The target is a DUF4174 domain-containing protein from Christiangramia.

Target sequence: MKRLLPVIICLLWLQLVTAQNPADYKWQNRAVVVFTDSTNSEKFEAQRKELTAGIKGFEERKLVLLHSTPGKFKQYLPMDSGWRDDVGIYDQMLDKEADFEVILIGLDGGVKLRQREILESSYLFKIIDSMPMRQAELKRSN

Starting nanobody, numbered sequentially rather than by an antibody scheme: QVQLQESGGGLVQPGGSLRLSCAASGTISSDFVMGWYRQAPGKERELVASIFFDGSTIYAESVEGRFTISRDNVKNTLYLQMNSLKPEDTAMYYCRDYQYDSWGQGTQVTVSS

Modelled complex:
């Protein structure tokens, strides 16, 4: 008799891999959303490299990386989801008149940081580590 | 949306002190990340100090031990206490709120020998 536990685990993993809407991340992940005015952006690649250099710290803080452009978005980290149409999901959270913007969305779904320059990993981690929910995670450890 | 207004700049002798204030108006979280930046003529704007959600702070190496960032969450005011001022501290000083990426208009600090 087959158990449902392996199916439930696979569904949870699949949902995590395909989770791309703000409601899907709420209470699961923190999100760095990088807006650029086109899919080919030197500033996006610079931002991606900065965060990838700190990938262990990124993963420990439950971060995902999203790329938003006019009309479409995708998750880059932890896995590349491919581009999807943005029908008022992330483009409403961003200044579409900017050529580059970075926002940090906390576990509660709120925007915690917004800037128009490259966000350094060390500064990102300091911001997150100062948050009450992050401090509670660290204290509980189990 | 928040509006920021700096004050407290002025002319001071080397070794002197100034206290900058930044009054925030509008909707702002009382524990949000804020910072002070400065820009000297011909230089890029640089971070001077930040205060984080838990009240912890970071400082630029050039000002550590001399400057103190603090905030009064009741008054929605950010402060920068600047002691032992040097001519190289001469700059326009800006307050920044990270929630809205808002900047003030700046206040001039001039340290004249």
């Amino acid at each position: 008799m087959k158990r449902l536990l392996p199916v439930i685990i696979c569904l949870l993993w699949l949902q995590l891999v395909t989770a791309q809407n703000p409601a899907d991340y709420k209470w699961q992940n923190r999100a760095v959303v990088v807006f650029t005015d086109s899919t080919n952006s030197e500033k996006f690649e610079a931002q991606r490299k900065e965060l990838t250099a700190g990938i262990k710290g990124f993963e420990e803080r439950k971060l995902v990386l999203l790329h938003s452009t006019p009309g479409k978005f995708k998750q880059y980290l932890p896995m590349d989801s491919g581009w999807r149409d943005d029908v008022g999901i992330y483009d409403q959270m961003l200044d579409k008149e900017a050529d580059f913007e970075v926002i940090l969305i906390g576990l509660d779904g709120g925007v915690k940081l917004r800037q128009r320059e490259i966000l350094e990993s060390s500064y990102l981690f300091k911001i997150i580590d100062s948050m009450p929910m992050r401090q509670a995670e660290l204290k509980r450890s189990n | 949306q928040v509006q920021l207004q700096e004050s407290g700049g002025g002319l001071v002798q080397p070794g002197g002190s100034l206290r900058l204030s930044c009054a925030a108006s509008g909707t702002i979280s009382s524990d949000f990340v804020m910072g002070w930046y400065r820009q000297a003529p011909g230089k890029e704007r640089e971070l001077v100090a930040s205060i984080f959600f838990d009240g912890s702070t970071i400082y630029a190496e050039s000002v550590e031990g001399r400057f103190t960032i603090s905030r009064d969450n009741v008054k929605n005011t950010l402060y920068l206490q600047m002691n032992s001022l040097k001519p190289e501290d001469t700059a326009m000083y800006y307050c920044r709120d990270y929630q809205y990426d808002s900047w003030g208009q700046g206040t001039q600090v001039t340290v004249s020998s």

All structures and binding outcomes here are computed predictions, with no affinity measurements behind them.

The first step is Y100S, in CDR3, where the binder's Tyr100 only grazes target Arg114. As far as predicted binding goes, Y100S is strongly detrimental. The variant has no reliable docked structure, which so slight a contact does not explain. The starting design remains the parent sequence.

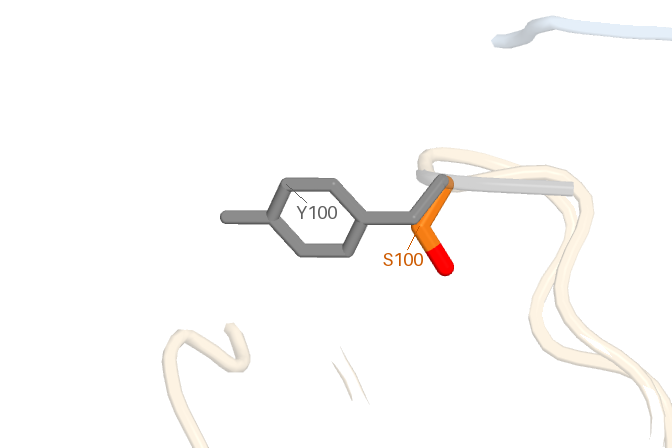
Y100S overlaid on the parent's pose, with no target residue close enough to draw; close-ups show old side chains in gray, new ones in orange and target residues in blue. Throughout, dashed lines are the polar contacts of just the one model drawn; the text follows the consensus of the predictions, so the two can differ.

F53L changes a CDR2 phenylalanine that rests against target Lys112, Ile127, Ser130 and Met131, with a backbone hydrogen bond to Ser130. It seems that F53L, placed in the parent sequence, is unfavorable to predicted binding. Leucine keeps the Ser130 and Met131 contacts but loses Lys112 and Ile127, suggesting that it cannot span the patch as the ring does.

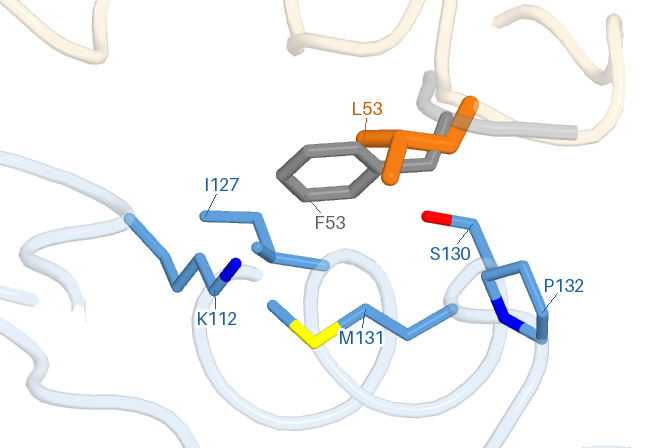
F53L with target Lys112, Ile127, Ser130 and Met131.

Next is Y98D in CDR3. The binder's Tyr98 lies against target Leu113 and Tyr123, hydrogen-bonds to Tyr123 and pairs backbone to backbone with Arg114. The Y98D variant is predicted to bind much more avidly than the parent sequence, and replaces it. Aspartate keeps all of this except the packing on Tyr123. Binder Arg96 and Gln99 gain hydrogen bonds to the target backbone at Arg114 and Val111, respectively, although Arg96 loses its salt bridge to target Glu117 and binder Ser50 lets go of Tyr123. A smaller residue may let CDR3 settle against the target strand.

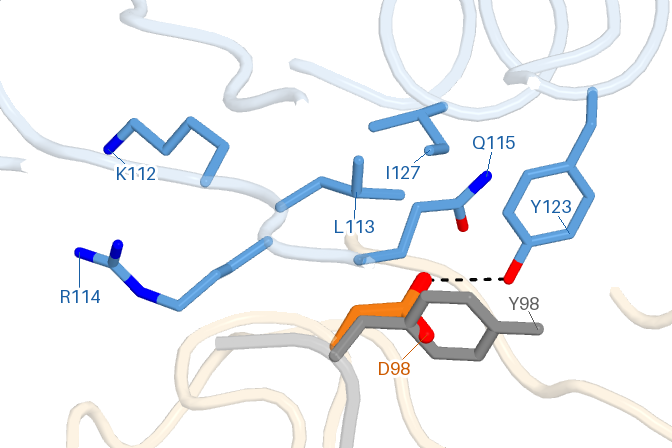
Y98D with target Leu113, Arg114 and Tyr123.

I58D replaces an isoleucine in CDR2 that leans on target Tyr123. For this variant, computed binding improves, and it becomes the parent sequence. Asp58 packs against target Lys126 and forms a salt bridge with it, while binder Ser56 loses its hydrogen bond to that lysine. Binder Phe52 also reaches target Ser130. The charge pair is the likeliest source of the gain.

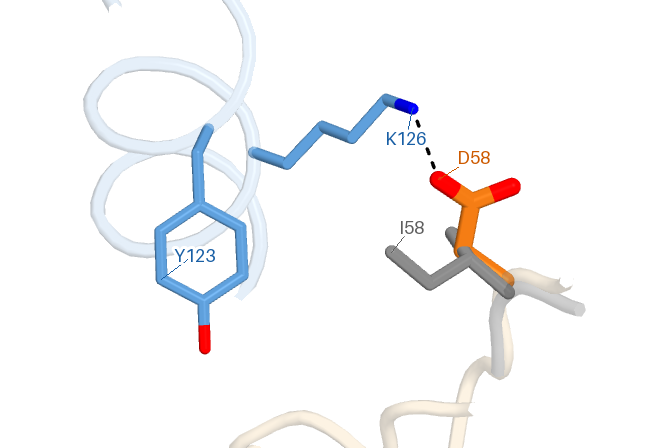
I58D with target Tyr123 and Lys126.

D54Q alters the CDR2 aspartate that touches target Ser130 and hydrogen-bonds to Gln135. As far as modelled binding goes, the substitution is very detrimental in this parent sequence. No dependable pose emerges; perhaps the longer, neutral side chain cannot reproduce those contacts.

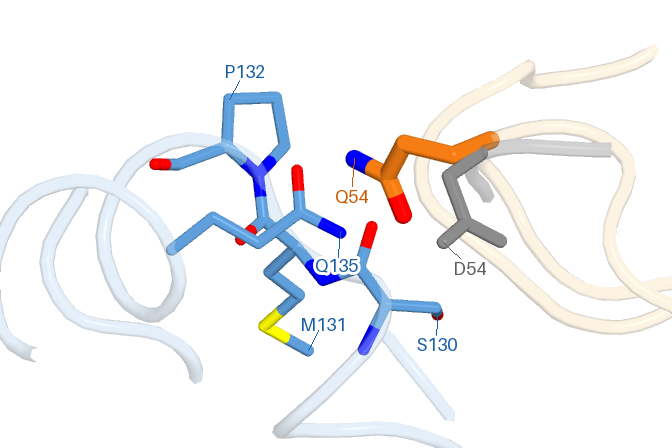
D54Q overlaid on the parent's pose, near target Ser130, Pro132 and Gln135.

D101N removes the charge from a CDR3 residue resting on target Arg114. It seems to be inconsequential for predicted binding, so the parent sequence keeps Asp101. Asparagine makes the same contact, and binder Asp54 gains a backbone hydrogen bond with target Ser130. The charge at 101 apparently contributes little in this setting.

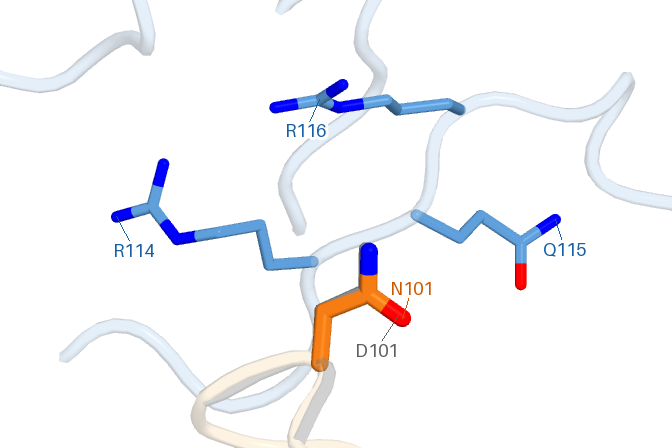
D101N with target Arg114, Gln115 and Arg116.

D58H replaces the binder's salt-bridge partner for target Lys126. The variant is expected to bind far less avidly than the parent sequence, and it cannot be placed with confidence. Losing the charge pair is probably only part of the reason, since uncharged isoleucine was tolerated here; the imidazole ring may also fit poorly beside the lysine.

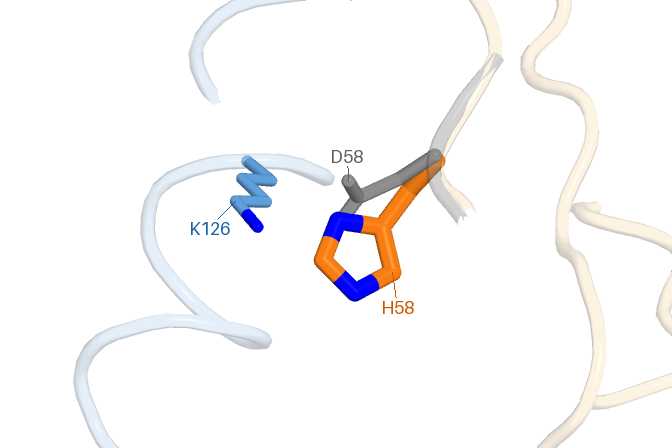
D58H overlaid on the parent's pose, beside target Lys126.

The next step, Q99Y, changes a CDR3 glutamine that skims target Val111 through Arg114. For this variant, predicted binding deteriorates sharply. Tyrosine does pack against Val111, so an added contact is no guarantee of a gain. The ring may disturb how the loop lies along the strand, but the contacts do not settle it.

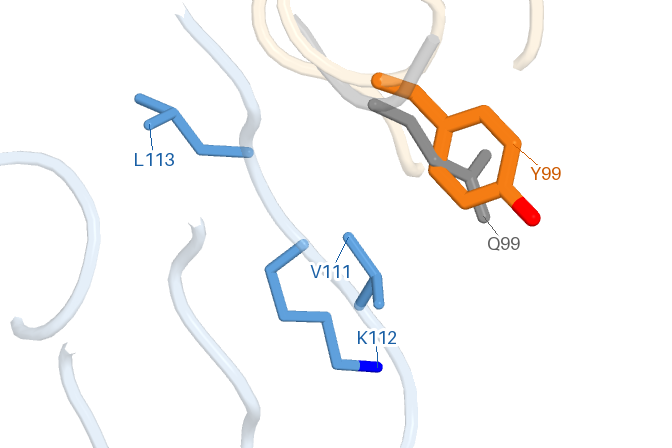
Q99Y with target Val111, Lys112 and Leu113.

F52Y and D54M come together in CDR2. Binder Phe52 covers target Tyr123, Lys126, Ile127 and Ser130, while Asp54 contacts Ser130 and Gln135. As far as computed binding goes, the pair is severely detrimental, leaving no credible pose. A hydroxyl in a closely packed site or the loss of aspartate's hydrogen bond could be responsible.

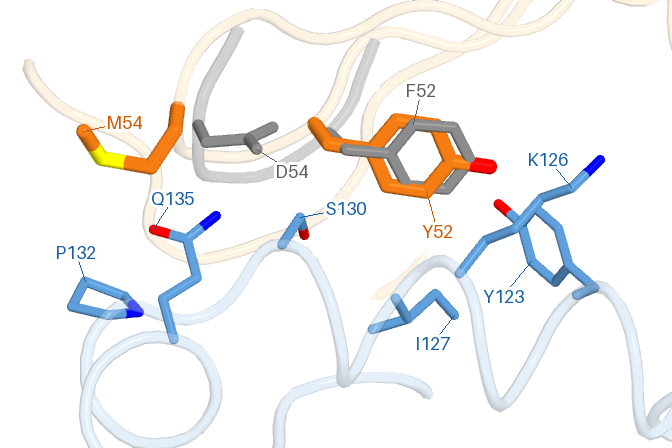
F52Y and D54M overlaid on the parent's pose, with target Tyr123, Lys126, Ile127, Ser130 and Gln135.

F52R changes only the ring that covers those four target helix residues. It seems that F52R is highly unfavorable to predicted binding, and the docking becomes uncertain. Arginine would trade a flat, nonpolar surface for a positive charge near target Lys126 and Ile127, a plausible mismatch with both.

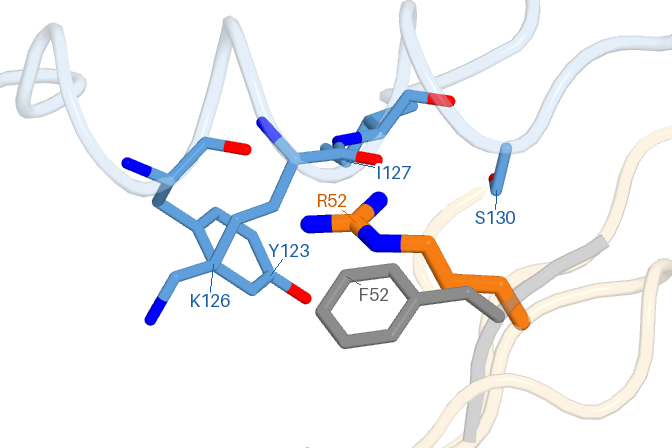
F52R overlaid on the parent's pose, with target Tyr123, Lys126, Ile127 and Ser130.

D54Y is then combined with D98E. Binder Asp54 contacts target Ser130 and Gln135, and Asp98 engages Leu113, Tyr123 and the Arg114 backbone. The variant is predicted to bind much less avidly than the parent sequence. No trustworthy complex results, and the effects of the bulky ring and the longer acid cannot be separated.

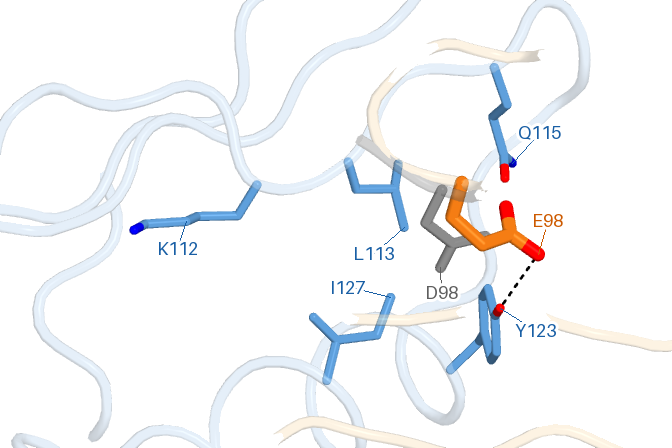
D98E with target Leu113, Gln115 and Tyr123.

D54T puts a small, branched residue in place of the aspartate beside target Ser130 and Gln135. For this variant, modelled binding deteriorates greatly, with no well-defined pose. Threonine is polar too, so this parent sequence seems to depend on something more specific, perhaps aspartate's bond to Gln135 or its effect on loop shape.

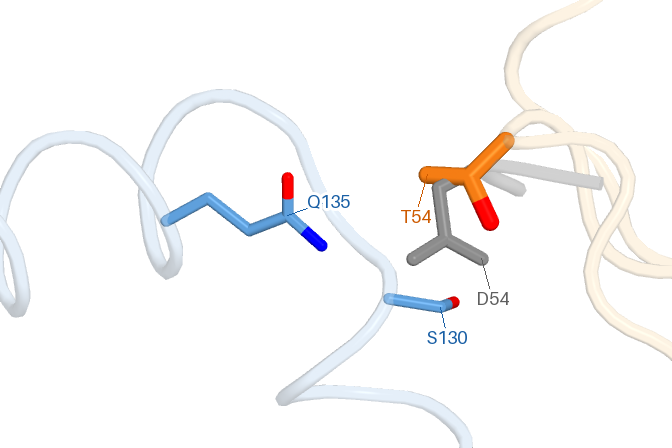
D54T with target Ser130 and Gln135.

F53V shrinks the binder side chain spanning target Lys112, Ile127, Ser130 and Met131. As far as expected binding goes, F53V is strongly detrimental. Unlike leucine, valine yields no reliable pose, consistent with an even shorter side chain leaving more of the patch uncovered.

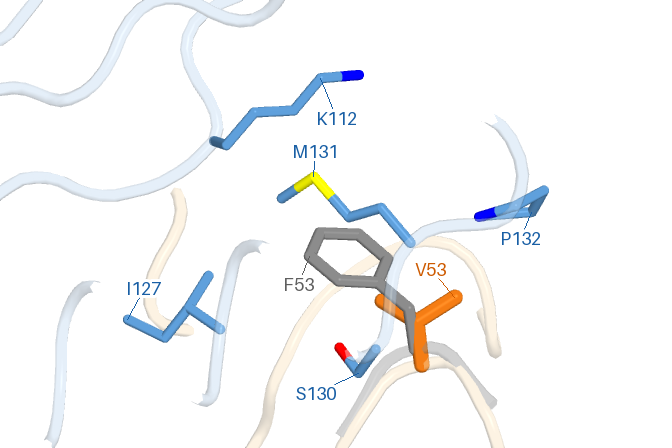
F53V with target Lys112, Ile127, Ser130 and Met131.

F52Y now appears with Q99P. Binder Phe52 sits on the target helix around Ile127, and Gln99 brushes the stretch from Val111 to Arg114. The combination seems very unfavorable to predicted binding, and its placement is unresolved. Proline could distort the backbone pairing next door at binder position 98, but F52Y has not been tested alone and may contribute.

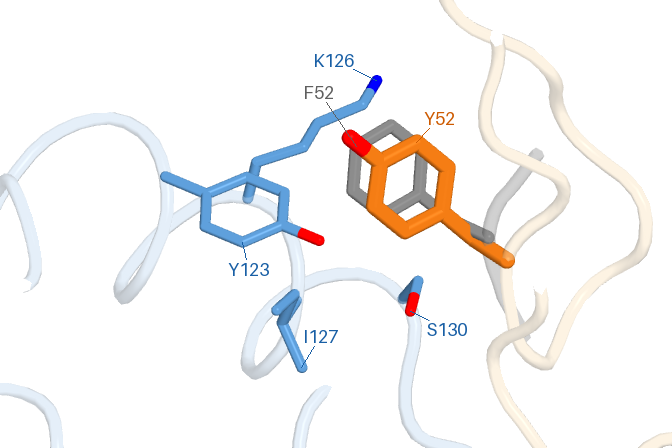
F52Y with target Tyr123, Lys126, Ile127 and Ser130.

F53W enlarges the ring that meets target Lys112, Ile127, Ser130 and Met131. The variant is computed to bind far less avidly than the parent sequence. Tryptophan retains only the Ser130 contacts, and neighboring binder Phe52 loses its own contact with that serine. With both smaller and larger residues faring worse, the site appears to select for phenylalanine's shape.

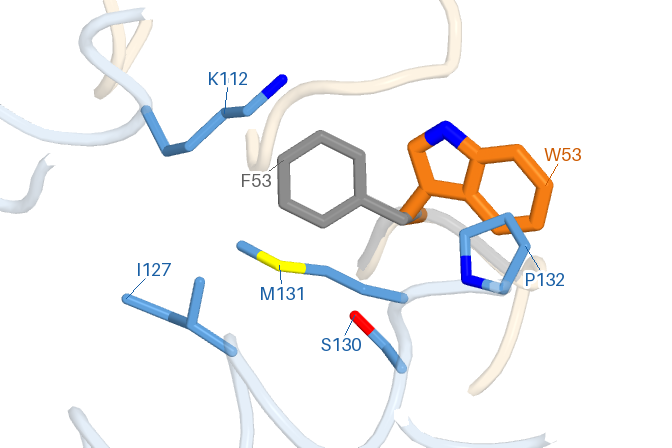
F53W with target Lys112, Ile127, Ser130 and Met131.

D54S and Q99H change the binder aspartate contacting target Ser130 and Gln135 and the glutamine lightly touching Val111 through Arg114. For this variant, predicted binding deteriorates markedly, and no convincing pose is found. Other single substitutions at both positions have been costly, so either could be the cause.

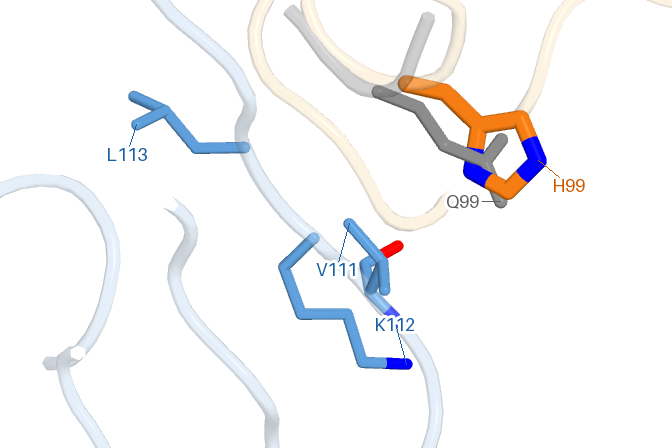
Q99H overlaid on the parent's pose, with target Val111, Lys112 and Leu113.

Next, D54Q is paired with D98H. Binder Asp54 contacts target Ser130 and Gln135, while Asp98 touches Leu113 and hydrogen-bonds to Tyr123 and the Arg114 backbone. As far as predicted binding goes, the pair is beneficial, and the variant becomes the parent sequence. Gln54 now rests on target Pro132. His98 gives up the bond to Tyr123 but keeps Leu113 and the backbone pairing, adding packing on Gln115 and a further hydrogen bond to the Arg114 backbone. Binder Arg96 switches from that backbone to its earlier salt bridge with target Glu117, and binder Ser50 regains Tyr123. Since D54Q alone was very costly, His98 apparently changes what position 54 can accept. Without a D98H-only variant, we cannot tell whether Gln54 helps or is merely tolerated.

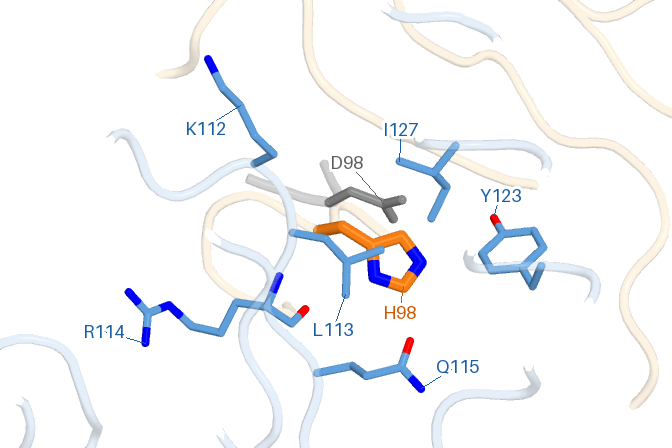
D98H with target Leu113, Arg114, Gln115 and Tyr123.

S50R replaces the small CDR2 residue that touches and hydrogen-bonds to target Tyr123. It seems that S50R, placed in the new parent sequence, is strongly unfavorable to modelled binding. Arginine still contacts Tyr123, but without the hydrogen bond, and binder Leu47 loses its contact there. Binder His98 gains a bond to Tyr123 while losing target Gln115 and its extra bond to the Arg114 backbone. The long side chain probably crowds the tyrosine's surroundings.

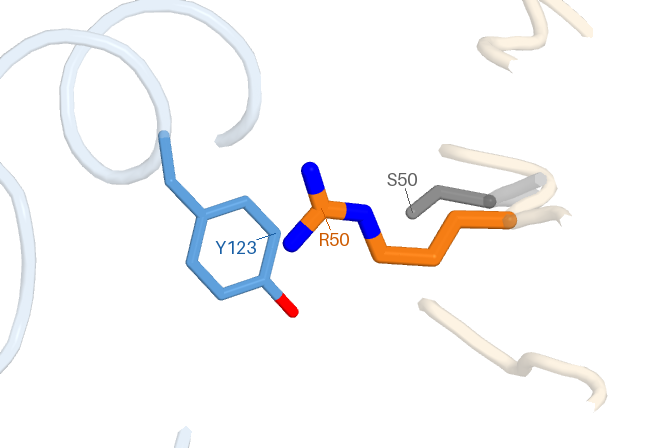
S50R with target Tyr123.

The best design overall carries D54Q, I58D and Y98H. It has a confidently modelled interface and is predicted to bind much better than the starting nanobody.

Final sequence: QVQLQESGGGLVQPGGSLRLSCAASGTISSDFVMGWYRQAPGKERELVASIFFQGSTDYAESVEGRFTISRDNVKNTLYLQMNSLKPEDTAMYYCRDHQYDSWGQGTQVTVSS

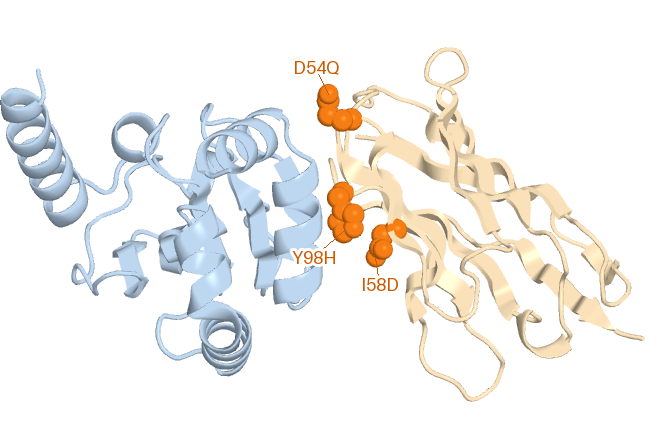
The final complex, with the target in pale blue, the binder in pale orange and the side chains that differ from the start as orange spheres.

For this target, the predictions favor a binder that covers the helix from Tyr123 to Ser130 while pairing with the strand around Arg114. On the helix side, they favor phenylalanine at binder positions 52 and 53, both packed against target Ile127, an aspartate at 58 to meet target Lys126, and a small hydrogen-bonding serine at 50 beside target Tyr123. On the strand side, binder position 98 keeps its backbone pairing with Arg114 as tyrosine, aspartate or histidine. The best combination is His98 with Gln54, whereas designs with Asp98 favor keeping Asp54. Binder Arg96 and Asp101 form salt bridges with target Glu117 and Arg116 in the final model, though Arg96 was never varied and the charge at 101 was dispensable in an earlier parent sequence.

The predictions argue against arginine at binder positions 50 or 52, resizing Phe53, and histidine at 58. They also favor leaving Gln99 and Tyr100 alone, since replacing even these lightly contacting binder residues proved costly in the models.